Designing a small binder for a bacterial thioesterase family protein

The target is a thioesterase family protein from bacteria, possibly one domain of it: MKPPAVPLEAIRALPAIFRQTIPETYQDENGHMNMRWYLALFDDAGYPLSASFGLTGEFHTQHDSGGYDLEHHLHYLREVMVGDDVTIYARLLGRSAKRIHYMMFMVNEMRGALAATFECVNSFADMRTRRTAPYPSEIAARIDALLAVHQVLDWTAPVSGIMSA

We start from this 73-residue minibinder: MEVEVYRNGNELTIFDPESGKKMVITFSDDMAEEMSFPDFDKDTEEDEDSLKELLRAFFGSPGNFRFRFIRPD

A model of the two together, with the target as the first chain:
């Protein structure tokens, strides 16, 4: 299995949406960050990503809305150790009326390496009906503005090829 | 809940046909050497770094989580 062929400098030009120094409590019995914490960090990064285009906790509370992750592709590339500094960068890949497709990149800043990628399809939902729903027009416009910035990048995100919004 | 599990080398695909949710987990060769795929047939709830807990969180099954392994063609 080949690692993604994307230079770190290209990834670091993306929005840095999450940073953390890895605490001892994330260590497995082998001395490395447990694989469950890679996903937990990507999940944590999902909140500031969503907030960057207006889907804050406050928005969801006020509008009785939410989101549902439908597909994940998690690619573990390198081990992460306690005390390492990781940064998660995000690239939006596309959207439909109800769904968004994006990738997150976990970079180990201490070791200068891409540690993992996370590809996700998430759907907007109306919690009053408990059904998927189109993004409100204000939110869709904010997503589209970010997509316009991301789609002119001169490199191809290392996508699975089987996921789309 | 019962989810389908497909394995192809260092790639594991888990799919819930009822919800349509899908998770794919792939390890690089270096990571696969250090992190074995768990034996989903074993009762290993004592395993602290169990991939099974990650899958339970994503698929939302607090206590009735079963794996149905699908043989490759």
């Amino acid at each position: 299995m080949k690692p993604p062929a994307v230079p770190l400098e290209a990834i670091r030009a993306l929005p840095a949406i999450f940073r953390q120094t890895i605490p001892e409590t994330y260590q497995d019995e082998n001395g490395h960050m447990n694989m469950r914490w890679y996903l937990a960090l990507f999940d944590d990064a999902g909140y500031p990503l969503s907030a960057s285009f207006g889907l804050t906790g406050e928005f969801h509370t006020q509008h009785d809305s939410g989101g549902y992750d439908l597909e994940h592709h998690l690619h573990y590339l390198r081990e992460v150790m306690v005390g390492d500094d990781v940064t998660i960068y995000a690239r939006l890949l596309g959207r439909s009326a109800k769904r968004i497709h994006y990738m997150m990149f976990m970079v180990n800043e201490m070791r200068g390496a891409l540690a993992a990628t996370f590809e996700c399809v998430n759907s907007f939902a109306d919690m009053r009906t408990r059904r998927t729903a189109p993004y409100p027009s204000e939110i869709a416009a904010r997503i589209d503005a970010l997509l316009a910035v991301h789609q002119v990048l001169d490199w191809t995100a290392p996508v699975s090829g089987i996921m789309s919004a | 809940m019962e989810v389908e599990v497909y394995r192809n080398g260092n790639e594991l695909t888990i799919f819930d046909p009822e919800s349509g949710k899908k998770m794919v987990i792939t390890f690089s060769d270096d990571m696969a050497e250090e992190m074995s795929f768990p034996d989903f047939d074993k009762d290993t709830e004592e395993d602290e770094d169990s991939l099974k807990e990650l899958l339970r969180a994503f698929f939302g099954s607090p206590g009735n989580f079963r794996f149905r392994f699908i043989r490759p063609d």

Every structure here is a computer model, and every binding outcome is a prediction drawn from such models. The binder's third strand lies alongside a target strand, with binder K22, V24, T26 and the following S28 making backbone hydrogen bonds to target L70, H72, L74 and Y76. Binder M31, in the first helix, rests against target residues 76 to 79. The binder's second helix meets a target helix at M35, R36 and L39. All mutations are in the binder, and each candidate is compared with the working design, the best so far.

True or false: K21I+D29N should outperform the starting design? K21 grazes target D69 and L70, while D29 hydrogen-bonds to the backbone of target M1. False, it is predicted to underperform. I21 adds no contact, N29 loses the hydrogen bond, and the binder shifts position. That lost bond may be part of the cost.

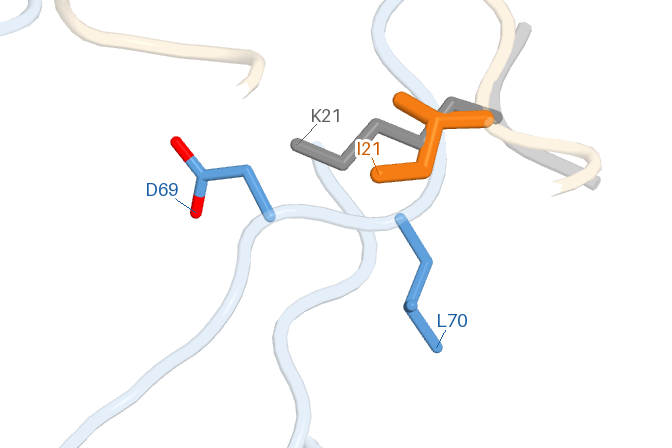
K21I beside target D69 and L70, with the old side chain gray, the new one orange and target residues blue. Here and below, any dashes link polar atoms that lie close in one sampled model; the discussion ignores those that don't recur across predictions.

Where does M31D+E48D+L51M land relative to the working design? M31 lies against target Y76, L77, R78 and E79, E48 brushes target R36, and L51 touches target M35. Below it, in the prediction. M51 keeps its contact and D48 has no steady partner. D31 gives up its packing and puts a negative charge near target E79, the likeliest problem.

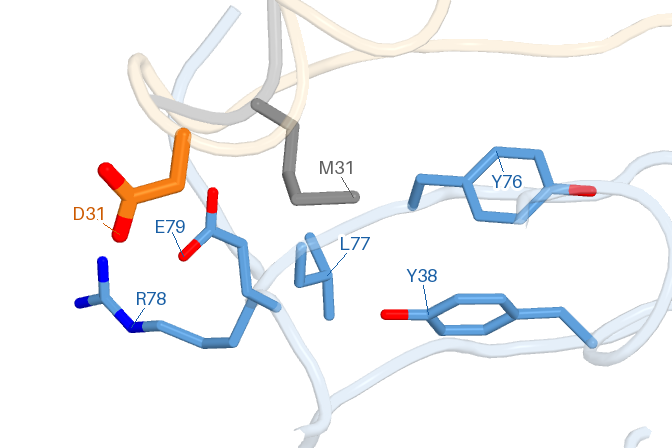
M31D with target Y38, Y76, L77, R78 and E79.

Does E11K+L54I help or harm predicted binding? E11 scarcely reaches target H73, and L54 sits against target R36 and L39. Neither, really. K11 has no lasting contact, while I54 keeps both partners and adds target M35. Exchanging similar hydrophobic side chains seems to be tolerated here.

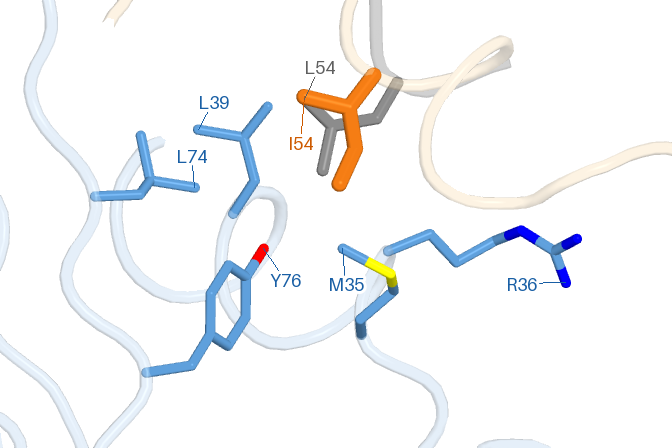
L54I with target M35, R36, L39, L74 and Y76.

Is M31K+M35F predicted to make a better binder? M31 covers target residues 76 to 79, and the binder's M35 touches the target's M35. No, it is predicted to be worse. K31 only skims target L77, and F35 finds no stable contact. Both charges have now lost the packing at position 31, which suggests a need for hydrophobic bulk, although neither was tried alone.

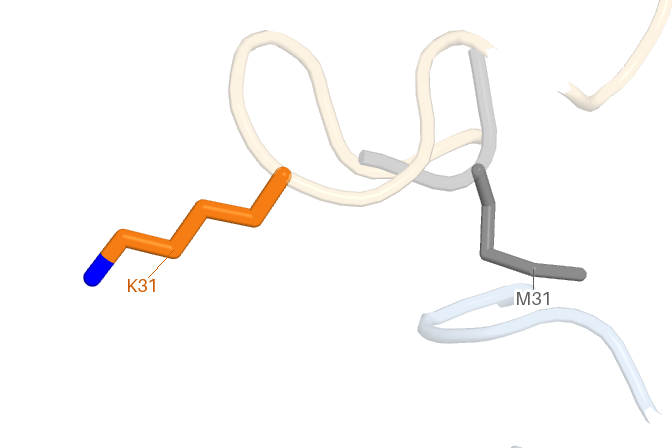
M31K, with the old binder overlaid on the new pose and no target residue near enough to draw.

Would skipping K21G+S28N+D29V mean missing a better binder? K21 grazes target D69 and L70, S28 hydrogen-bonds to the backbone of target Y76 and L77, and D29 to that of target M1. No, predicted binding declines sharply, and the model cannot place the binder reliably. Glycine may loosen the strand at one end while the other mutations disturb its hydrogen bonds at the other.

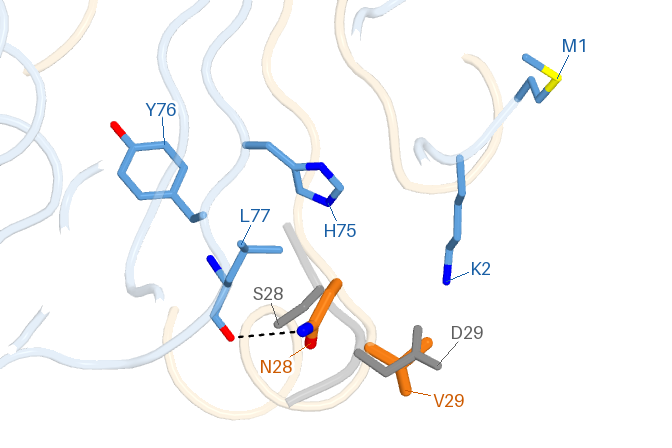
S28N and D29V with target M1, K2, H75, Y76 and L77.

Is predicted binding preserved, improved or reduced by K21I+K22Y+M23N? K21 lightly touches target D69 and L70, K22 pairs its backbone with target L70 and H72, and M23 leans on target H72. Greatly reduced. No trustworthy arrangement emerges, so we have no new contacts to read. Replacing hydrophobic methionine with a short polar residue is a plausible cause, but all three mutations could disturb the strand.

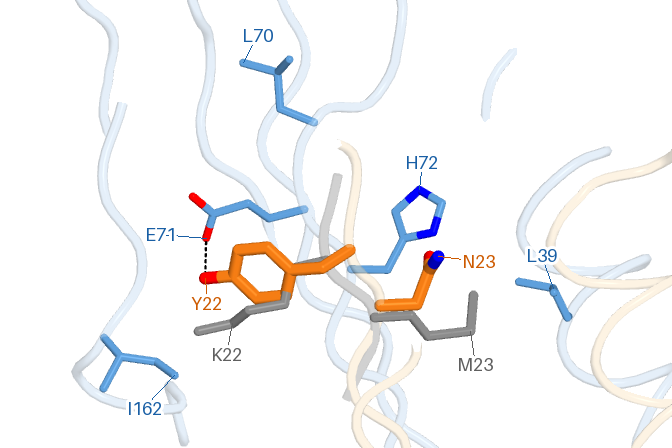
K22Y and M23N with target L39, L70, E71, H72 and I162.

True or false: E53S+L54K should beat the working design? E53 forms a salt bridge with target R36, and L54 contacts target R36 and L39. False, the two are predicted to tie. The bridge goes, but K54 lies against target L39 and A40, and binder P38 and D49 reach target M35 and W37. These contacts may compensate, with lysine's carbon chain standing in for leucine.

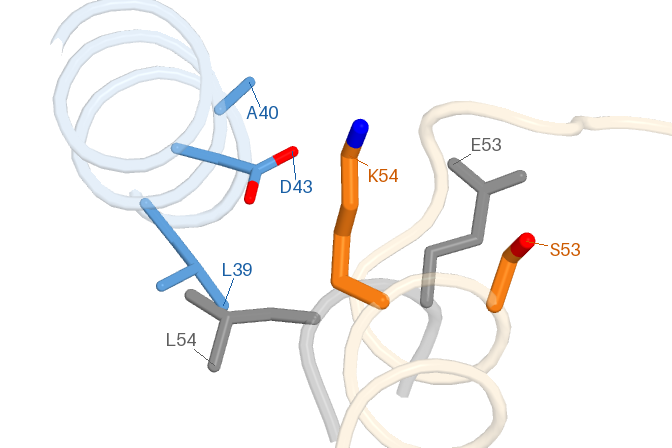
L54K and E53S with target L39, A40 and D43, the old binder overlaid on the new pose.

Where should we expect D30E+A57L to land? D30 hardly reaches target R78, and A57 has no steady contact. Above the working design, in the prediction, so both mutations carry forward. E30 forms a salt bridge with target R78, and L57 settles on target L39 and A40. Neighbouring binder residues also gain contact with target M35 and R36. Both longer side chains appear to span gaps, and we cannot divide the credit.

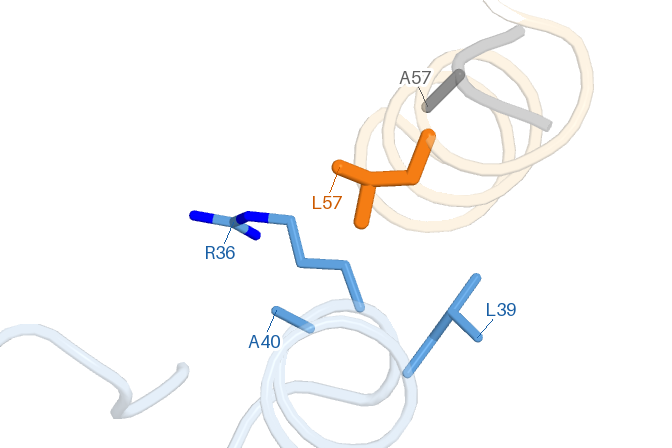
A57L with target R36, L39 and A40.

Does K21R+K22R+L54I help or harm in the model? K21 brushes target D69 and L70, K22 pairs with target L70 and H72, and L54 touches target M35, R36 and L39. Neither, so the working design stays. R21 rests on target Y68 and L70 and bonds to the backbone of target D69. R22 adds a salt bridge to target E71, and I54 keeps leucine's partners. Extra contacts evidently do not guarantee a predicted gain.

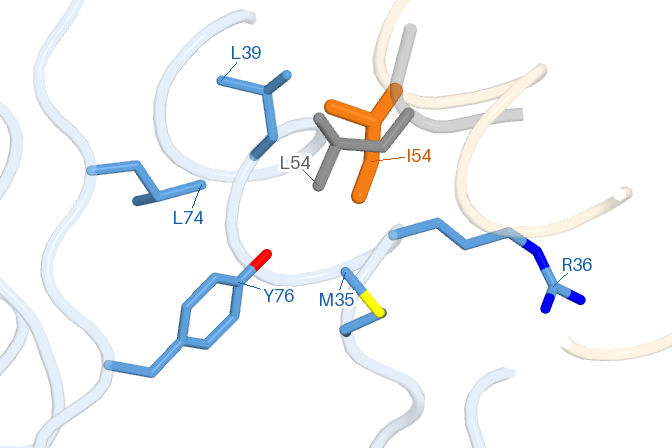
L54I with target M35, R36, L39, L74 and Y76.

Is V24I+E30R+L51V predicted to bind better? V24 pairs with target H72 and L74 and touches target H73, E30 bridges to target R78, and L51 skims target M35. No, it is predicted to be comparable. I24 also reaches target I162, and V51 packs against target M35, while binder L57 loses target A40. R30 bridges to target E79 but sits near the positive R78. With opposite charges side by side, this spot may accept either sign.

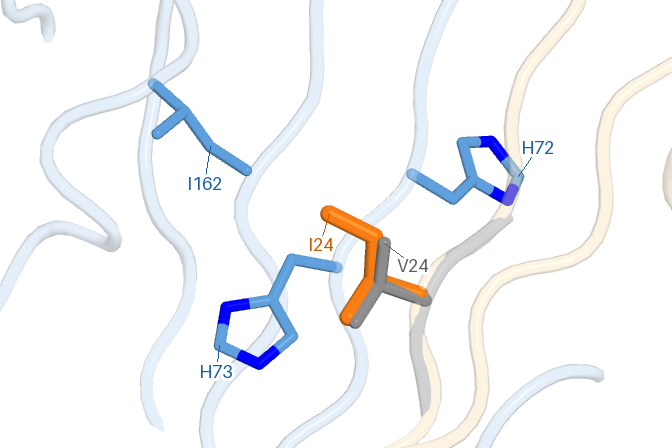
V24I with target H72, H73 and I162.

Would leaving out K22R+F27L+L57K cost us a better binder? K22 pairs with target L70 and H72, F27 lies on target M35 and Y76, and L57 on target L39 and A40. Yes, it is predicted to bind better and becomes the working design. R22 adds a salt bridge to target E71, K57 makes one with target D43, and L27 keeps phenylalanine's partners. Binder M23 gains target L39 and L74, though binder S50 and E53 lose some contacts. Matching the two acidic residues probably helps, but K22R has also appeared in a tie, and no mutation is isolated.

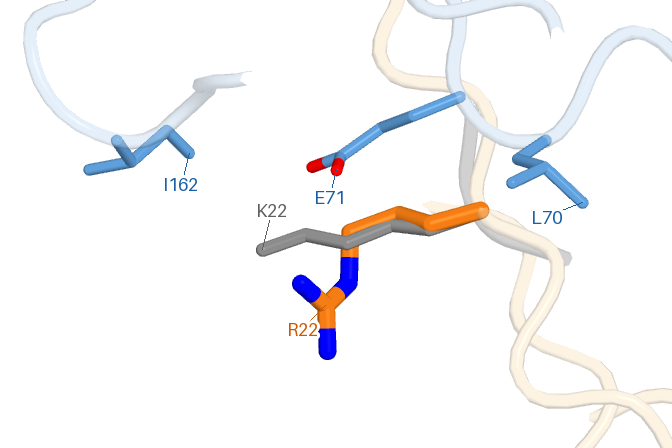
K22R with target L70, E71 and I162.

Does M23D+E30A preserve, improve or reduce predicted binding? M23 nestles among target L39, H72 and L74, and E30 bridges to target R78 near target E79. It reduces it severely, leaving no dependable model of the complex. Since the design tolerated arginine at position 30, suspicion falls on D23, which would bury a charge beside leucines.

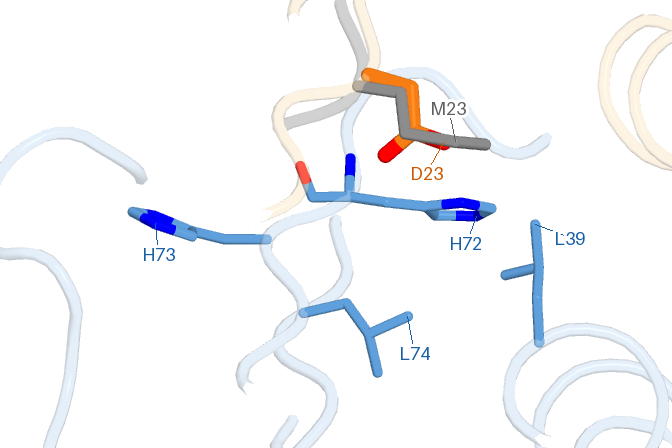
M23D with target L39, H72, H73 and L74.

True or false: K21R+L54I should outperform the working design? K21 barely reaches target D69 and L70, and L54 contacts target R36, L39 and A40. True, it is predicted to do better, and both are kept. R21 lies against target Y68 and hydrogen-bonds to the backbone of target D69. I54 keeps the same partners, binder F58 gains target L39 and D43, and binder R22 adds a bond to target H72 while easing off E71. This pair was part of an earlier tie, so its value may depend on the residues since changed at 27 and 57.

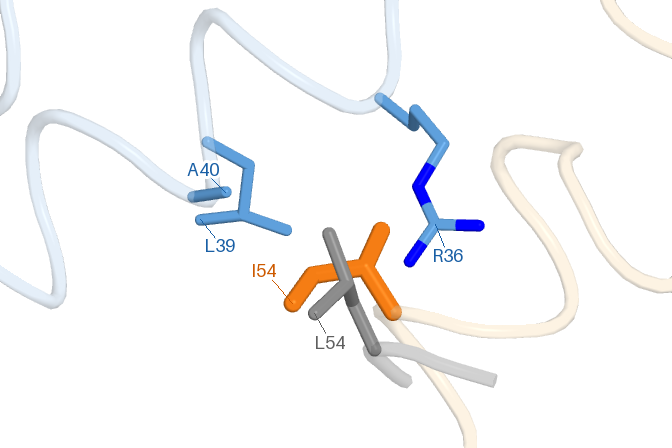
L54I with target R36, L39 and A40.

Where does E34D+L51Y+K57E land in the prediction? E34 touches the similarly charged target E79, L51 contacts target M35, and K57 bridges to target D43. Below the working design. D34 withdraws from target E79, Y51 has no stable partner, and binder M23 loses target L39 and L74. E57 touches target L39 but faces D43 with the same charge, and trading attraction for repulsion probably contributes.

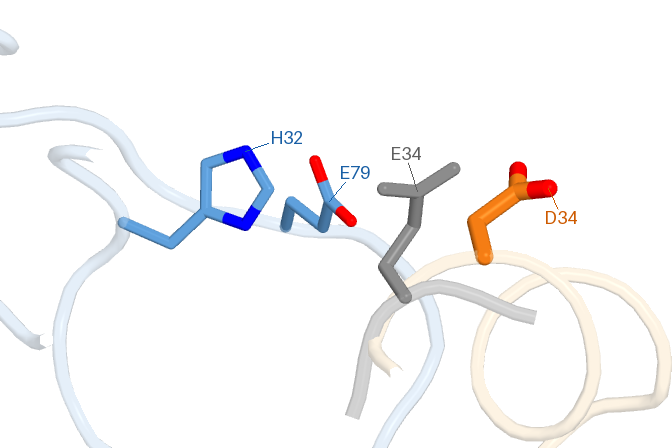
E34D with target H32 and E79.

Should V24K+F37L+P38K help or harm? V24 pairs with target H72 and L74 and touches target H73, F37 rests on target M35, and P38 grazes it. It harms predicted binding. K24 retains valine's contacts, but L37 and K38 no longer hold the target, and binder M23 again loses target L39 and L74. Reduced cover for target M35 may be responsible.

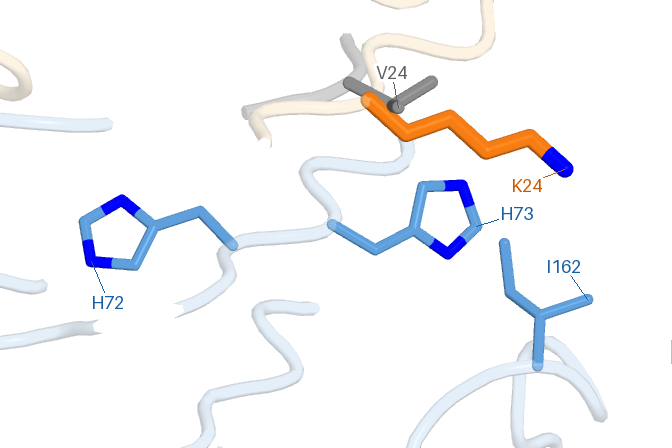
V24K with target H72, H73 and I162.

Is G63A+R68K predicted to be the better binder? Neither original residue has a steady contact with the target. No, it is predicted to be worse. The replacements make no contact either, yet binder R22, M23 and F58 each lose an interaction. Local contacts do not explain this, though replacing a loop glycine might strain the fold.

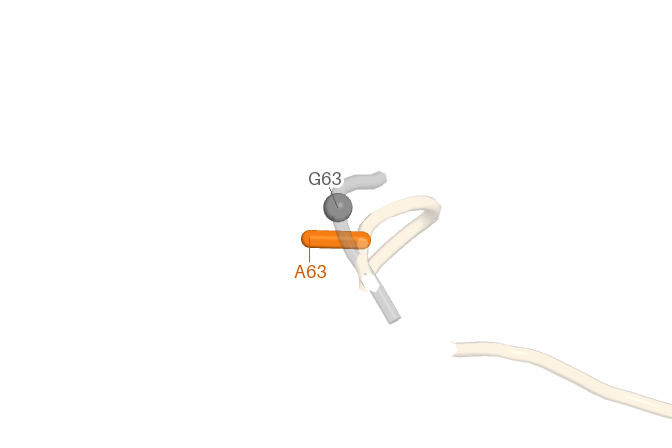
G63A, with no target residue near enough to draw.

Would passing over T13A+M35L mean missing a better binder? T13 has no stable target contact, and binder M35 touches target M35. No, predicted binding declines. L35 keeps that contact and A13 makes none, while binder M23 loses target L39 and L74. The cause is unclear, especially as similar losses follow quite unrelated mutations.

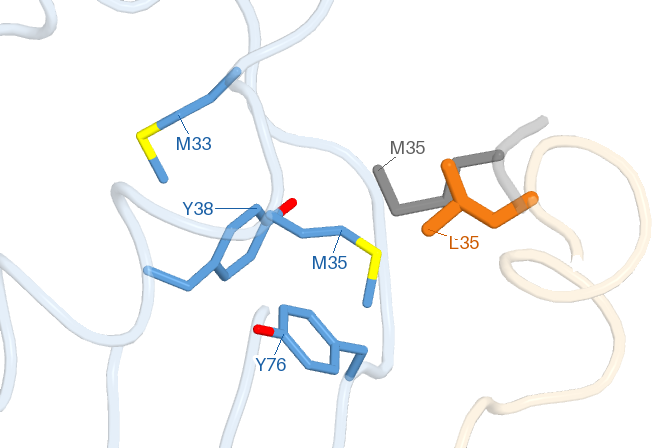
M35L with target M33, M35, Y38 and Y76.

Is predicted binding preserved, improved or reduced by I25A+F37K+D49N? I25 sits against target L74 and Y76, F37 against target M35, and D49 has no lasting contact. Heavily reduced, with no convincing placement of the binder. Shrinking one hydrophobic side chain and replacing another with a charge probably strips away important packing.

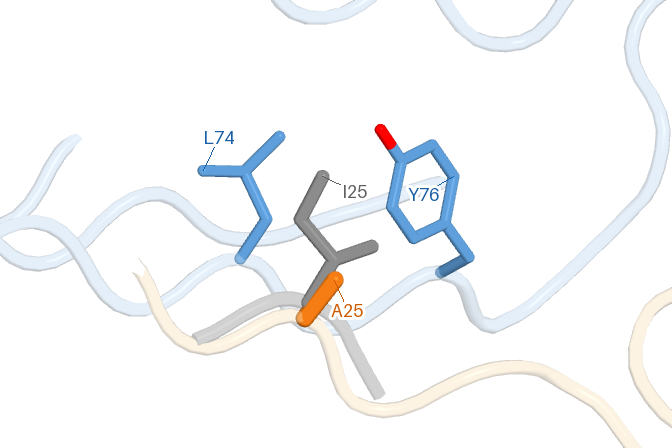
I25A with target L74 and Y76.

The best design overall is the one reached with K21R+L54I. It differs from the start by K21R+K22R+F27L+D30E+L54I+A57K, has a confidently modelled interface and is predicted to bind far better.

Its sequence is: MEVEVYRNGNELTIFDPESGRRMVITLSDEMAEEMSFPDFDKDTEEDEDSLKEILRKFFGSPGNFRFRFIRPD

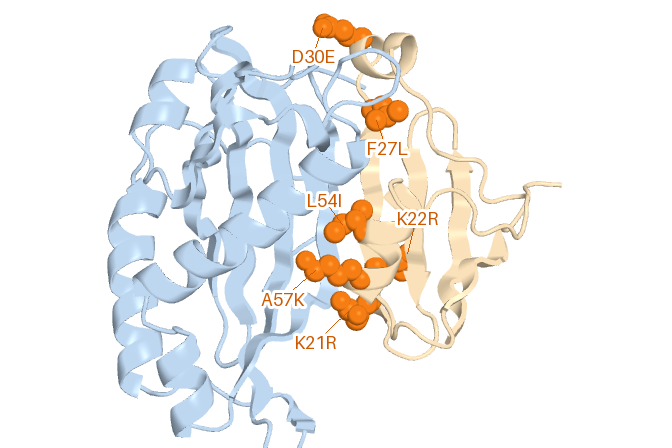
The whole final complex, with the target pale blue, the binder pale orange and side chains that differ from the start as orange spheres.

So what does this target want? The predictions favor a binder strand whose positions 22, 24, 26 and 28 pair with the target backbone from L70 to Y76. They favor hydrophobic side chains at binder 23, 25 and 27 against target M35, L39, L74 and Y76, and methionine at 31 against target residues 76 to 79. Binder M35, F37 and L51 cover target M35, while I54 and F58 lie along the same target helix.

Around that core, they favor long charged side chains on the binder: arginines at 21 and 22 near target residues 68 to 72, glutamate at 30 for target R78, and lysine at 57 for target D43. Binder E53 pairs with target R36 but appears replaceable. Since the mutations came in groups, the cautions are inferences too. Avoid polar or charged residues at binder 23 and 31, a small residue at 25, an acid facing target D43, and mutations that uncover target M35 or disturb the hydrogen bonds at binder 28 and 29.